# Reshaping a nanobody against a HigA antidote protein

The target is a bacterial addiction module antidote protein of the HigA family: MKKNRENQDSGNDRRPRHPGEVLKSVYLEPLGITQQDLADHLGITRVRINEVVLGKRAITHDTAIRLARFFDTTVEYWLGMQSDISLWEAKKNNEEEYRKIIPFKDIIKNKQ

The starting binder is a 120-residue nanobody: QVQLVESGGGMVQPGGSLRLSCAASGFTVSKNIMSWVRRAPGKGPEWVSTILSRSDFTSYADSVKGRFTISRDNAKNTLYLQMNSLKPEDTALYYCATLEHTLYDAERHWGQGTQVTVSS

Predicted complex (target, then binder):
């Protein structure tokens, strides 16, 4: 049986879901938890929660640990989503620069 | 295999009470986020109530606050919704739901629902 993955269920969008969007749409809204409720329980400011939700602030290791404890997730769940979006953004913004890097195997071939 | 089986629905007059049950297997109710969601005829899903795995946080939709109470029985691995002072607008198919986490992923599970009908 195929499983329905919450953090990758965006059929026409190649951009990975930002973990702040997942926090809002999978946890806060469907579970009736306000940003203030979450901030109070996590022991961080509502402003920091709002910036994460809006995609203005990355989920740090500290925030991921707090979210994992509160929602009974793994820490890797949150950090994995953050890593996916950060990697996607790096590739999109710097594709030309990365393409200039010559793979080691091609360096060796040219020495012949 | 995760299964959720709702029961306790039925017909009741306005002002009446019902207690819904959600028997869970394949996971532990007390260690997961549990919710009640309802779907009235011709409408989309509406969140009703949530209980977190850390037991002292519950939340309710404004439309049910003071009338409905979410709870669980760890020994029976069962979630409950006590519904008091029922109104015709509470008529719906009621589902229990959970969000189960794996190392890198989350899966949403719900049962087939139990019908609640509030009418004279």
């Amino acid at each position: 049986m195929k499983k329905n993955r919450e953090n990758q269920d965006s059929g026409n969008d190649r951009r990975p879901r930002h973990p702040g969007e997942v926090l809002k749409s999978v946890y806060l809204e469907p579970l009736g938890i306000t940003q203030q409720d979450l901030a109070d329980h996590l022991g961080i400011t509502r402003v920091r929660i709002n910036e994460v939700v809006l995609g203005k602030r990355a989920i740090t290791h500290d925030t991921a640990i707090r979210l994992a404890r509160f929602f009974d997730t793994t820490v890797e769940y949150w950090l994995g989503m953050q890593s996916d979006i950060s990697l996607w953004e790096a590739k999109k913004n710097n594709e030309e620069e990365y393409r200039k890097i010559i793979p080691f195997k091609d360096i060796i071939k040219n020495k012949q | 295999q995760v299964q959720l089986v709702e029961s306790g629905g039925g017909m009741v007059q306005p002002g009446g009470s019902l207690r819904l049950s959600c028997a869970a297997s394949g996971f532990t109710v007390s260690k997961n986020i549990m919710s009640w969601v309802r779907r009235a005829p011709g409408k989309g899903p509406e969140w009703v109530s949530t209980i977190l795995s850390r037991s002292d946080f519950t939340s309710y939709a404004d439309s049910v606050k003071g009338r409905f109470t979410i709870s669980r029985d760890n020994a029976k691995n069962t979630l409950y919704l006590q519904m008091n002072s029922l109104k015709p607008e509470d008529t719906a198919l009621y589902y229990c739901a959970t969000l189960e986490h794996t190392l890198y992923d989350a899966e949403r599970h719900w049962g087939q629902g139990t019908q609640v009908t509030v009418s004279s």

The site is largely helical, with a hydrophobic patch formed by target Val26, Tyr27, Leu31, Phe70 and Phe71. The nanobody covers it with its three binding loops, CDR1 to CDR3, helped by framework Trp47. Numbering is sequential along each chain and follows no antibody scheme.

All structures and binding effects here are predicted by computation; none is measured. Each step mutates the baseline, the best design so far.

## 1. What does Phe57Asn do in CDR2?

This mutation is predicted to diminish binding sharply. Binder Phe57 rests against target Ile33, Asp37 and His41, whereas the Asn57 variant cannot be placed reliably on the target. A small polar amide probably cannot replace the ring's broad packing surface. The starting design remains the baseline.

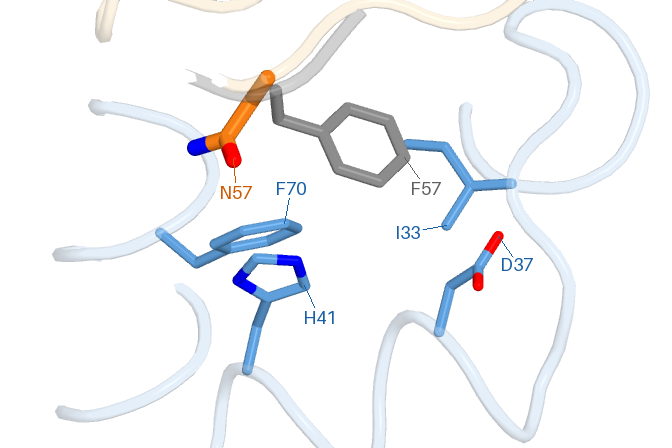
Phe57Asn is overlaid on the earlier pose, with the old side chain gray, the new one orange, and target Ile33, Asp37, His41 and Phe70 blue. Dashes in these pictures mark polar contacts in a single prediction; only those that persist from model to model count as bonds in the text.

## 2. How do Glu100Gln and Thr102Gly affect CDR3?

The pair is predicted to boost binding. Before and after, binder position 100 has no lasting contact and position 102 only grazes target Thr74. The gains lie elsewhere: binder Val2 meets target Met1, and the backbone of binder Ala106 hydrogen-bonds to target Glu6 and Asn7. Removing a charge or freeing the backbone may let the loop settle differently. Both mutations enter the baseline.

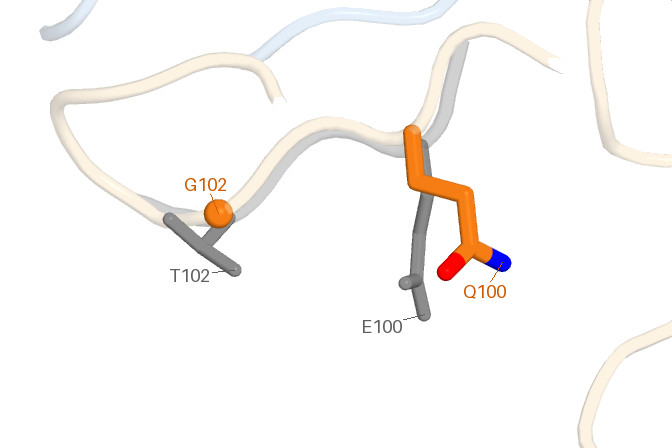
Thr102Gly and Glu100Gln are shown, with no target residue near enough to draw.

## 3. What follows from Thr50Met and Leu99Tyr?

The combination is computed to be strongly unfavorable and is dropped. In CDR2, Thr50 touches target Leu31 and hydrogen-bonds to its backbone; in CDR3, Leu99 lies against target Val26 and Tyr27. The variant has no dependable binding position. Either larger side chain could crowd the patch.

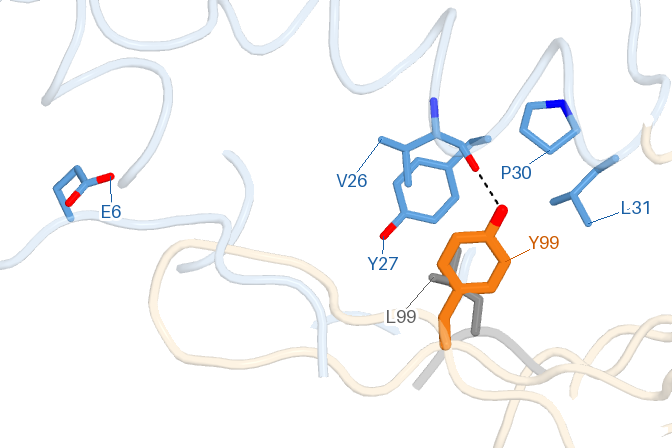
Leu99Tyr appears with target Glu6, Val26, Tyr27, Pro30 and Leu31.

## 4. How does CDR3 respond to His101Phe and Tyr104Leu?

These mutations are predicted to diminish binding greatly, so the baseline stands. Binder His101 hydrogen-bonds to target Tyr27 and nestles against it, Thr73 and Tyr77. Binder Tyr104 contacts target Glu76 and bonds through its backbone to target Asn7. No convincing complex emerges for the variant. Phenylalanine lacks histidine's hydrogen-bonding nitrogens, a plausible cost, although Tyr104Leu may contribute.

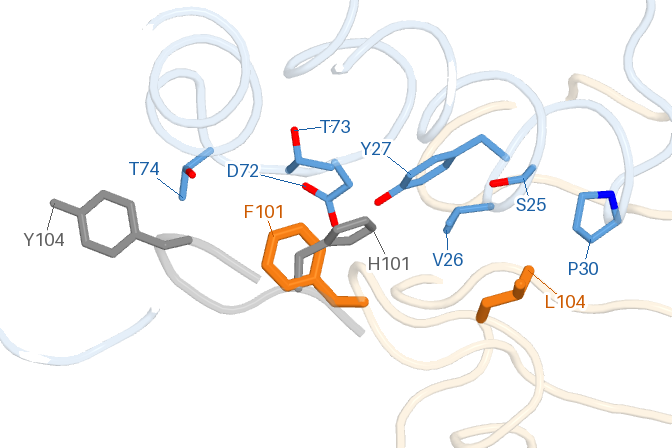
His101Phe and Tyr104Leu are drawn with target residues including Tyr27, Thr73 and Thr74.

## 5. What happens with Gly102Ala and Tyr104Thr?

Predicted binding is about the same, and neither CDR3 mutation is kept. Binder Ala102 loses the faint touch on target Thr74. Binder Thr104 gives up the tyrosine's contacts and merely brushes target Asn7 and Tyr77. The links from binder Val2 to target Met1 and binder Ala106 to target Asn7 also disappear, suggesting that neither they nor the ring at 104 is essential.

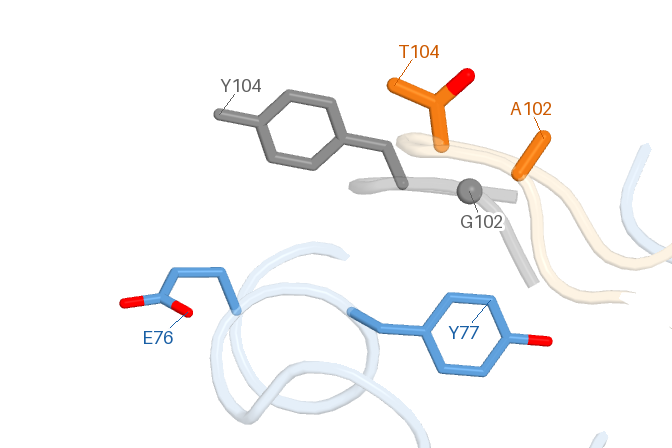
Tyr104Thr and Gly102Ala are shown with target Glu76 and Tyr77.

## 6. What is the effect of Ile33Thr with Gly102Phe?

This pair is computed to be highly unfavorable and is set aside. Binder Ile33, in CDR1, sits among target Tyr27, Leu31 and Phe71, while Gly102 in CDR3 hardly reaches target Thr74. The variant's placement is uncertain. Threonine may weaken the hydrophobic contact, or phenylalanine may disturb the loop.

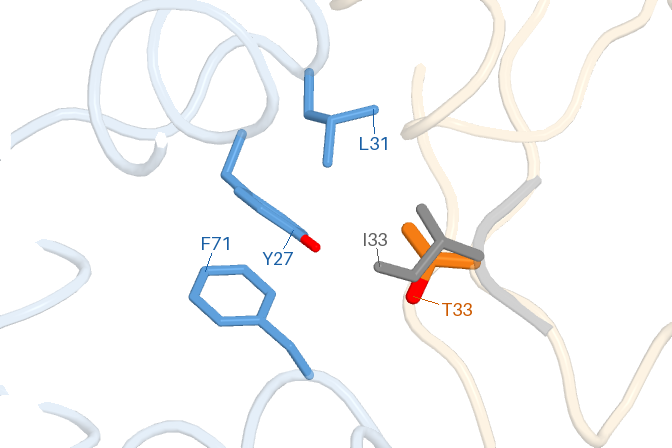
Ile33Thr is superimposed on the earlier pose beside target Tyr27, Leu31 and Phe71.

## 7. How do Phe57Ile and Ser59Ile fare in CDR2?

They are predicted to diminish binding, leaving the baseline in place. Binder Ile57 retains target His41 but loses target Ile33 and Asp37. Binder Ile59 reaches target Ile33, at the price of serine's hydrogen bonds to the backbone of target Leu31 and Gly32. Binder Trp47 gains a bond to the target Leu31 backbone, apparently too little to offset the lost ring and hydroxyl.

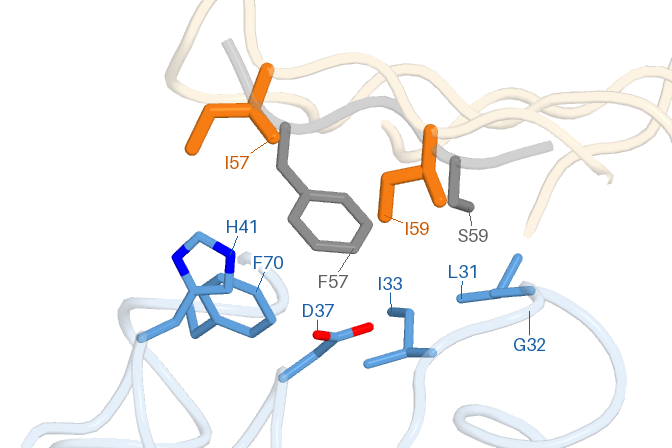
Phe57Ile and Ser59Ile appear with target Leu31, Gly32, Ile33, Asp37, His41 and Phe70.

## 8. What does Leu103Asp change in CDR3?

The mutation is computed to be roughly neutral and is not retained. Both residues lie against target Thr74 and hydrogen-bond to it through their backbone, which may explain why such different side chains serve equally. Contacts from binder Val2, Tyr104 and Asp105 to target Met1, Asn7 and Arg5, respectively, vanish without evident cost.

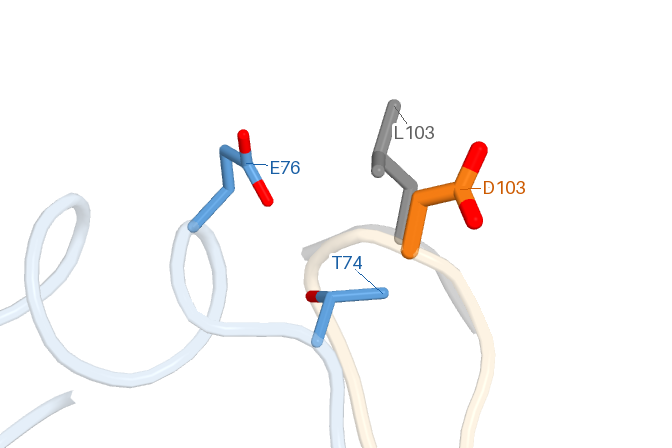
Leu103Asp is shown beside target Thr74 and Glu76.

## 9. What comes of Leu52Arg and Glu107Arg?

Together they are predicted to diminish binding severely, and both are discarded. Leu52 in CDR2 leans on target Phe70, and Glu107 in CDR3 forms a salt bridge with target Arg5. The variant finds no reliable orientation. One arginine brings charge to a hydrophobic contact and the other could repel target Arg5, so either may be responsible.

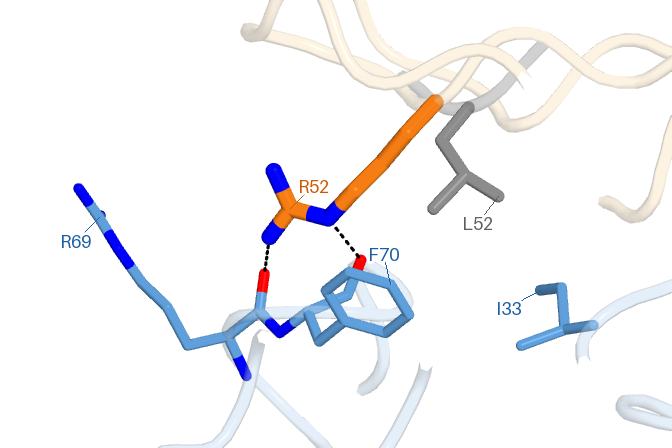
Leu52Arg is drawn with target Ile33, Arg69 and Phe70.

## 10. How do Tyr104Phe and Glu107Asp play out?

This CDR3 pair is computed to be very unfavorable, so the baseline holds. Binder Tyr104 contacts target Asn7 and Glu76, and binder Glu107 pairs with target Arg5, but the variant's contacts cannot be assigned with confidence. The mutations only remove a hydroxyl and shorten an acid, and step 5 tolerates losing the tyrosine. The contacts do not explain so large an effect.

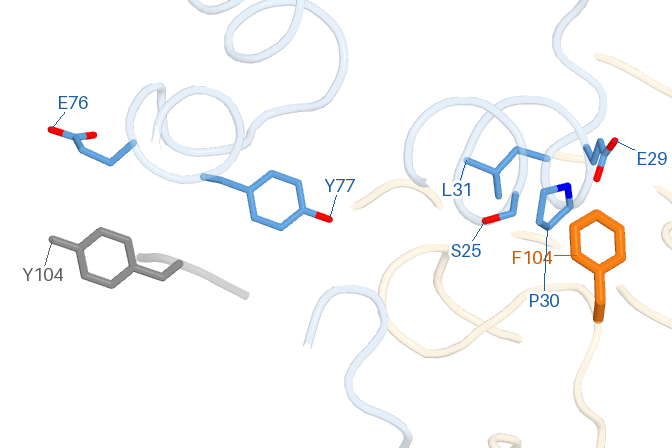
Tyr104Phe is overlaid on the earlier pose, with target residues including Glu76 and Tyr77.

## 11. What results from Thr50Asp and Glu107Tyr?

Binding is predicted to stay about level, and the pair is left behind. In CDR2, Asp50 still touches target Leu31, but binder positions 50 and 59 both lose hydrogen bonds to its backbone. In CDR3, Tyr107 exchanges the salt bridge for packing against target Lys3 and Arg5. Either the lost bonds matter little or the new packing compensates.

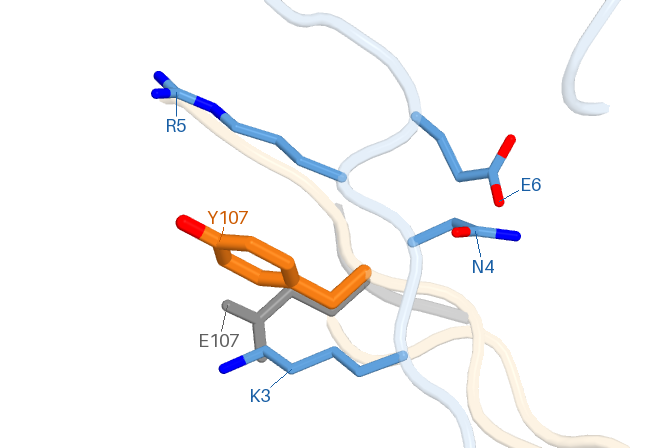
Glu107Tyr appears alongside target Lys3, Asn4, Arg5 and Glu6.

## 12. What does Asp105Ile do in CDR3?

Its computed effect is neutral, and Asp105 stays. The aspartate forms a salt bridge with target Arg5, while isoleucine only skims target Tyr77. As in step 8, this bridge seems dispensable, perhaps because water competes well for exposed charges.

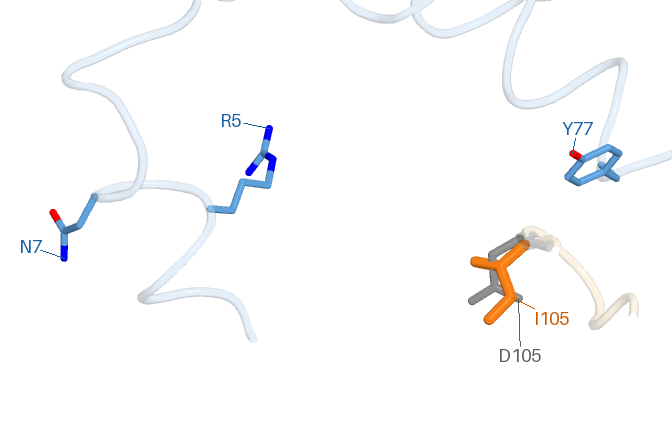
Asp105Ile is shown with target Arg5, Asn7 and Tyr77.

## 13. How does the binder respond to Thr58Ile and Ala106Glu?

The pair is computed to be favorable and joins the baseline. Position 58 in CDR2 makes no persistent contact with either side chain. In CDR3, Ala106 touches target Tyr77 and bonds through its backbone to target Glu6 and Asn7. Binder Glu106 instead forms a salt bridge with target Arg17, hydrogen-bonds to target Tyr77, and lies against that ring and target Val26.

The binder shifts, and its Val2, His101 and Tyr104 lose contacts with target Met1, Tyr77 and Asn7, respectively. Glutamate's reach and charge plausibly explain the gain, but a contribution from Thr58Ile cannot be excluded.

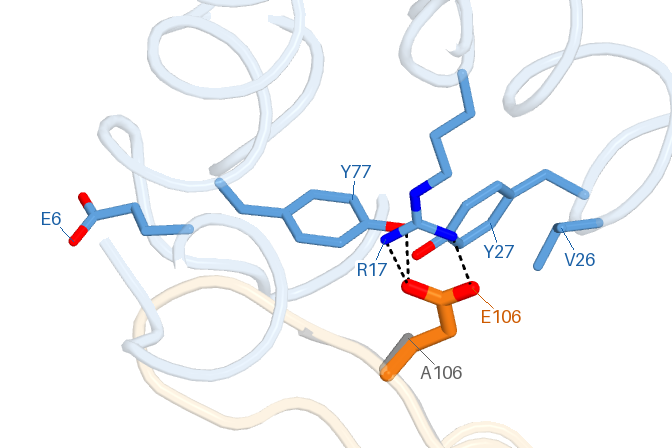
Ala106Glu is drawn among target Glu6, Arg17, Val26, Tyr27 and Tyr77.

## 14. What happens in CDR2 with Arg54Gln and Ser59Asn?

Predicted binding is essentially unchanged, so neither is adopted. Binder Gln54 removes a positive charge near target Arg69 but finds no steady partner. Binder Asn59 hydrogen-bonds to the backbone of target Gly32, where serine now makes only glancing contact. Both changes look helpful locally, and the contacts leave the lack of gain unexplained.

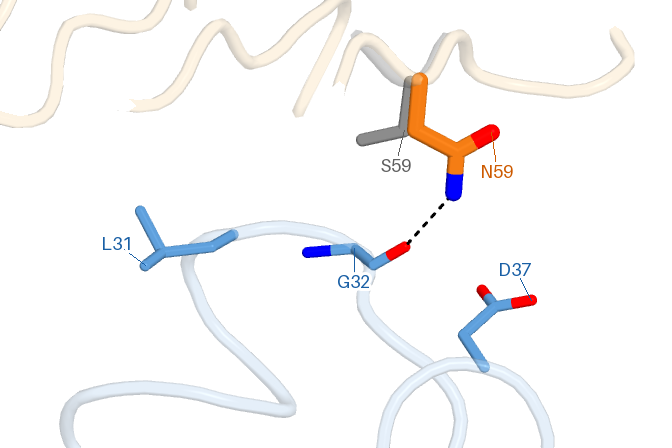
Ser59Asn appears with target Leu31, Gly32 and Asp37.

## 15. What follows from Ile33Thr with Thr50Phe?

The combination is predicted to diminish binding steeply and is rejected. Ile33 in CDR1 and Thr50 in CDR2 both press on target Leu31, with the isoleucine also reaching target Tyr27 and Phe71. The variant yields no trustworthy arrangement. This echoes steps 3 and 6, suggesting that polarity at binder position 33 or bulk at 50 is costly, though neither is tested alone.

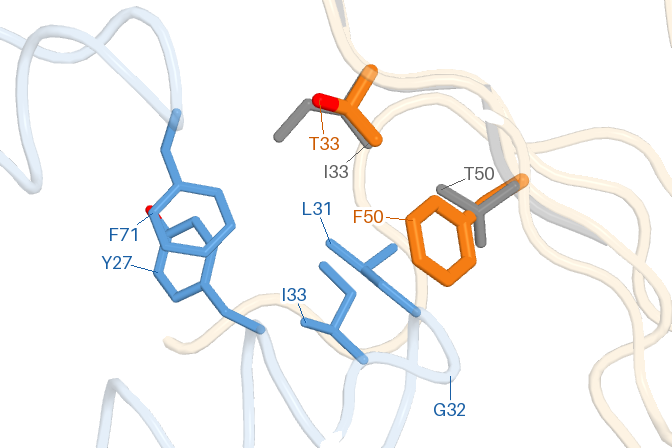
Ile33Thr and Thr50Phe are laid over the earlier pose with target Tyr27, Leu31, Gly32, Ile33 and Phe71.

## 16. What is the effect of Leu52Ile in CDR2?

This mutation is predicted to boost binding and is carried forward. Leucine contacts target Phe70, while isoleucine reaches both Phe70 and Phe71. Nearby, binder Arg54 trades its proximity to target Arg69 for a salt bridge with target Asp72, and binder Ser55 hydrogen-bonds to the target Phe70 backbone. Branching closer to the backbone seems to fit the aromatic pair better and reposition neighboring loop residues.

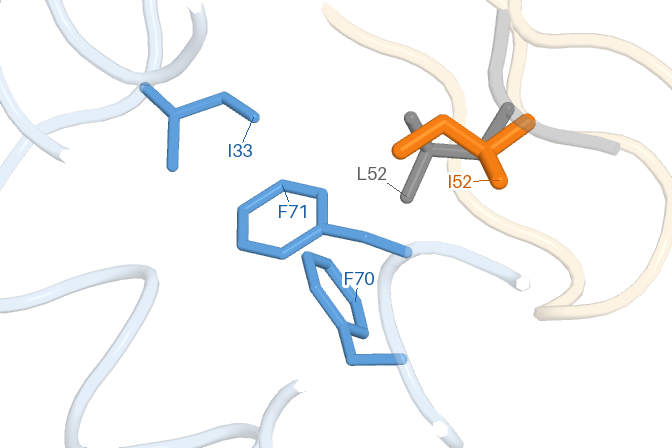
Leu52Ile is shown beside target Ile33, Phe70 and Phe71.

## 17. How do His101Leu and Tyr104Phe affect CDR3?

They are computed to be strongly unfavorable, and the baseline is retained. Binder Leu101 touches target Thr73 and Tyr77 but loses histidine's hydrogen bond and packing with target Tyr27. Binder Phe104 leaves target Glu76.

The disruption spreads: binder Leu103 loses its bond to target Thr74, binder Glu106 stops packing against target Tyr77, and binder Arg54 again approaches target Arg69. Losing histidine may unseat the loop, consistent with step 4, but Tyr104Phe also features in the large loss of step 10.

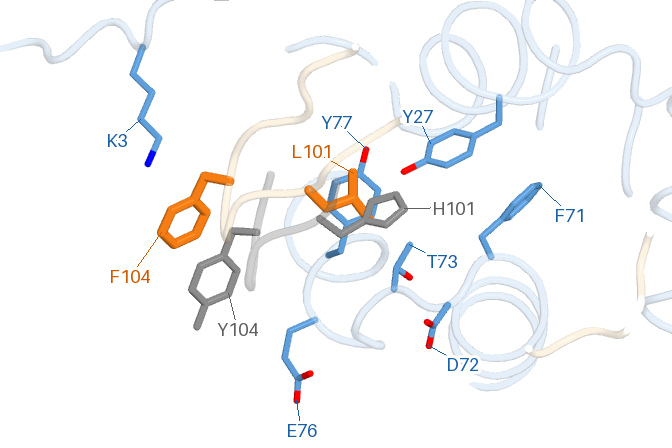
His101Leu and Tyr104Phe appear with target residues including Tyr27, Thr73, Glu76 and Tyr77.

## 18. What comes of Asp105Trp and Glu107Ala?

These CDR3 mutations are predicted to leave binding much as it is, and neither is kept. Binder position 105 only brushes target Arg17 and Tyr77 either way, and position 107 has no stable partner before or after. Binder Leu103 adds packing against target Thr74. Both mutated positions appear peripheral in this pose.

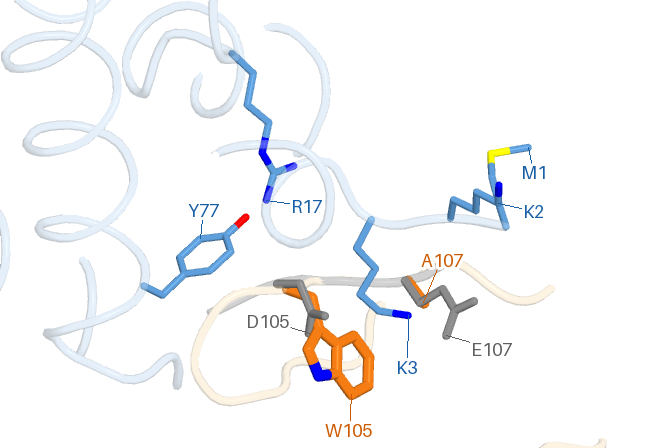
Asp105Trp and Glu107Ala are drawn with target Met1, Lys2, Lys3, Arg17 and Tyr77.

## What does this target want from a binder?

The best design, from step 16, carries Leu52Ile, Thr58Ile, Glu100Gln, Thr102Gly and Ala106Glu: QVQLVESGGGMVQPGGSLRLSCAASGFTVSKNIMSWVRRAPGKGPEWVSTIISRSDFISYADSVKGRFTISRDNAKNTLYLQMNSLKPEDTALYYCATLQHGLYDEERHWGQGTQVTVSS

Its predicted binding is far better than the starting design's, and its modelled interface is moderately confident.

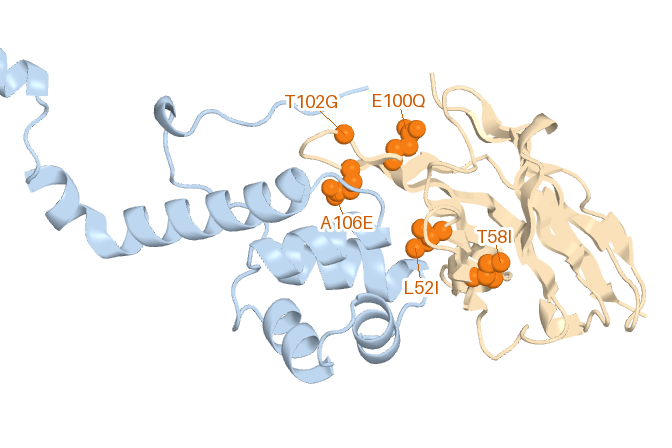
The final complex shows the target in pale blue, the binder in pale orange, and side chains that differ from the start as orange spheres.

The predictions favor hydrophobic coverage of the target's central patch by binder Ile33, Trp47, Ile52 and Leu99, with an aromatic Phe57 reaching target Ile33 and His41. Single mutations support the choices at 52 and 57 most directly.

Around that core, they favor polar partners: binder His101 for target Tyr27, binder Glu106 for target Arg17 and Tyr77, and binder Arg54 for target Asp72. Small residues appear to suit binder positions 50 and 102, while 103 and 105 accept varied chemistry. Contacts with the target's N-terminal segment often seem expendable.

The predictions argue against a small polar residue at binder position 57. On the less certain evidence of paired mutations, they also discourage polarity at 33, positive charge at 52, added bulk at 50 or 99, phenylalanine at 102 or 104, and a residue at 101 whose side chain cannot hydrogen-bond.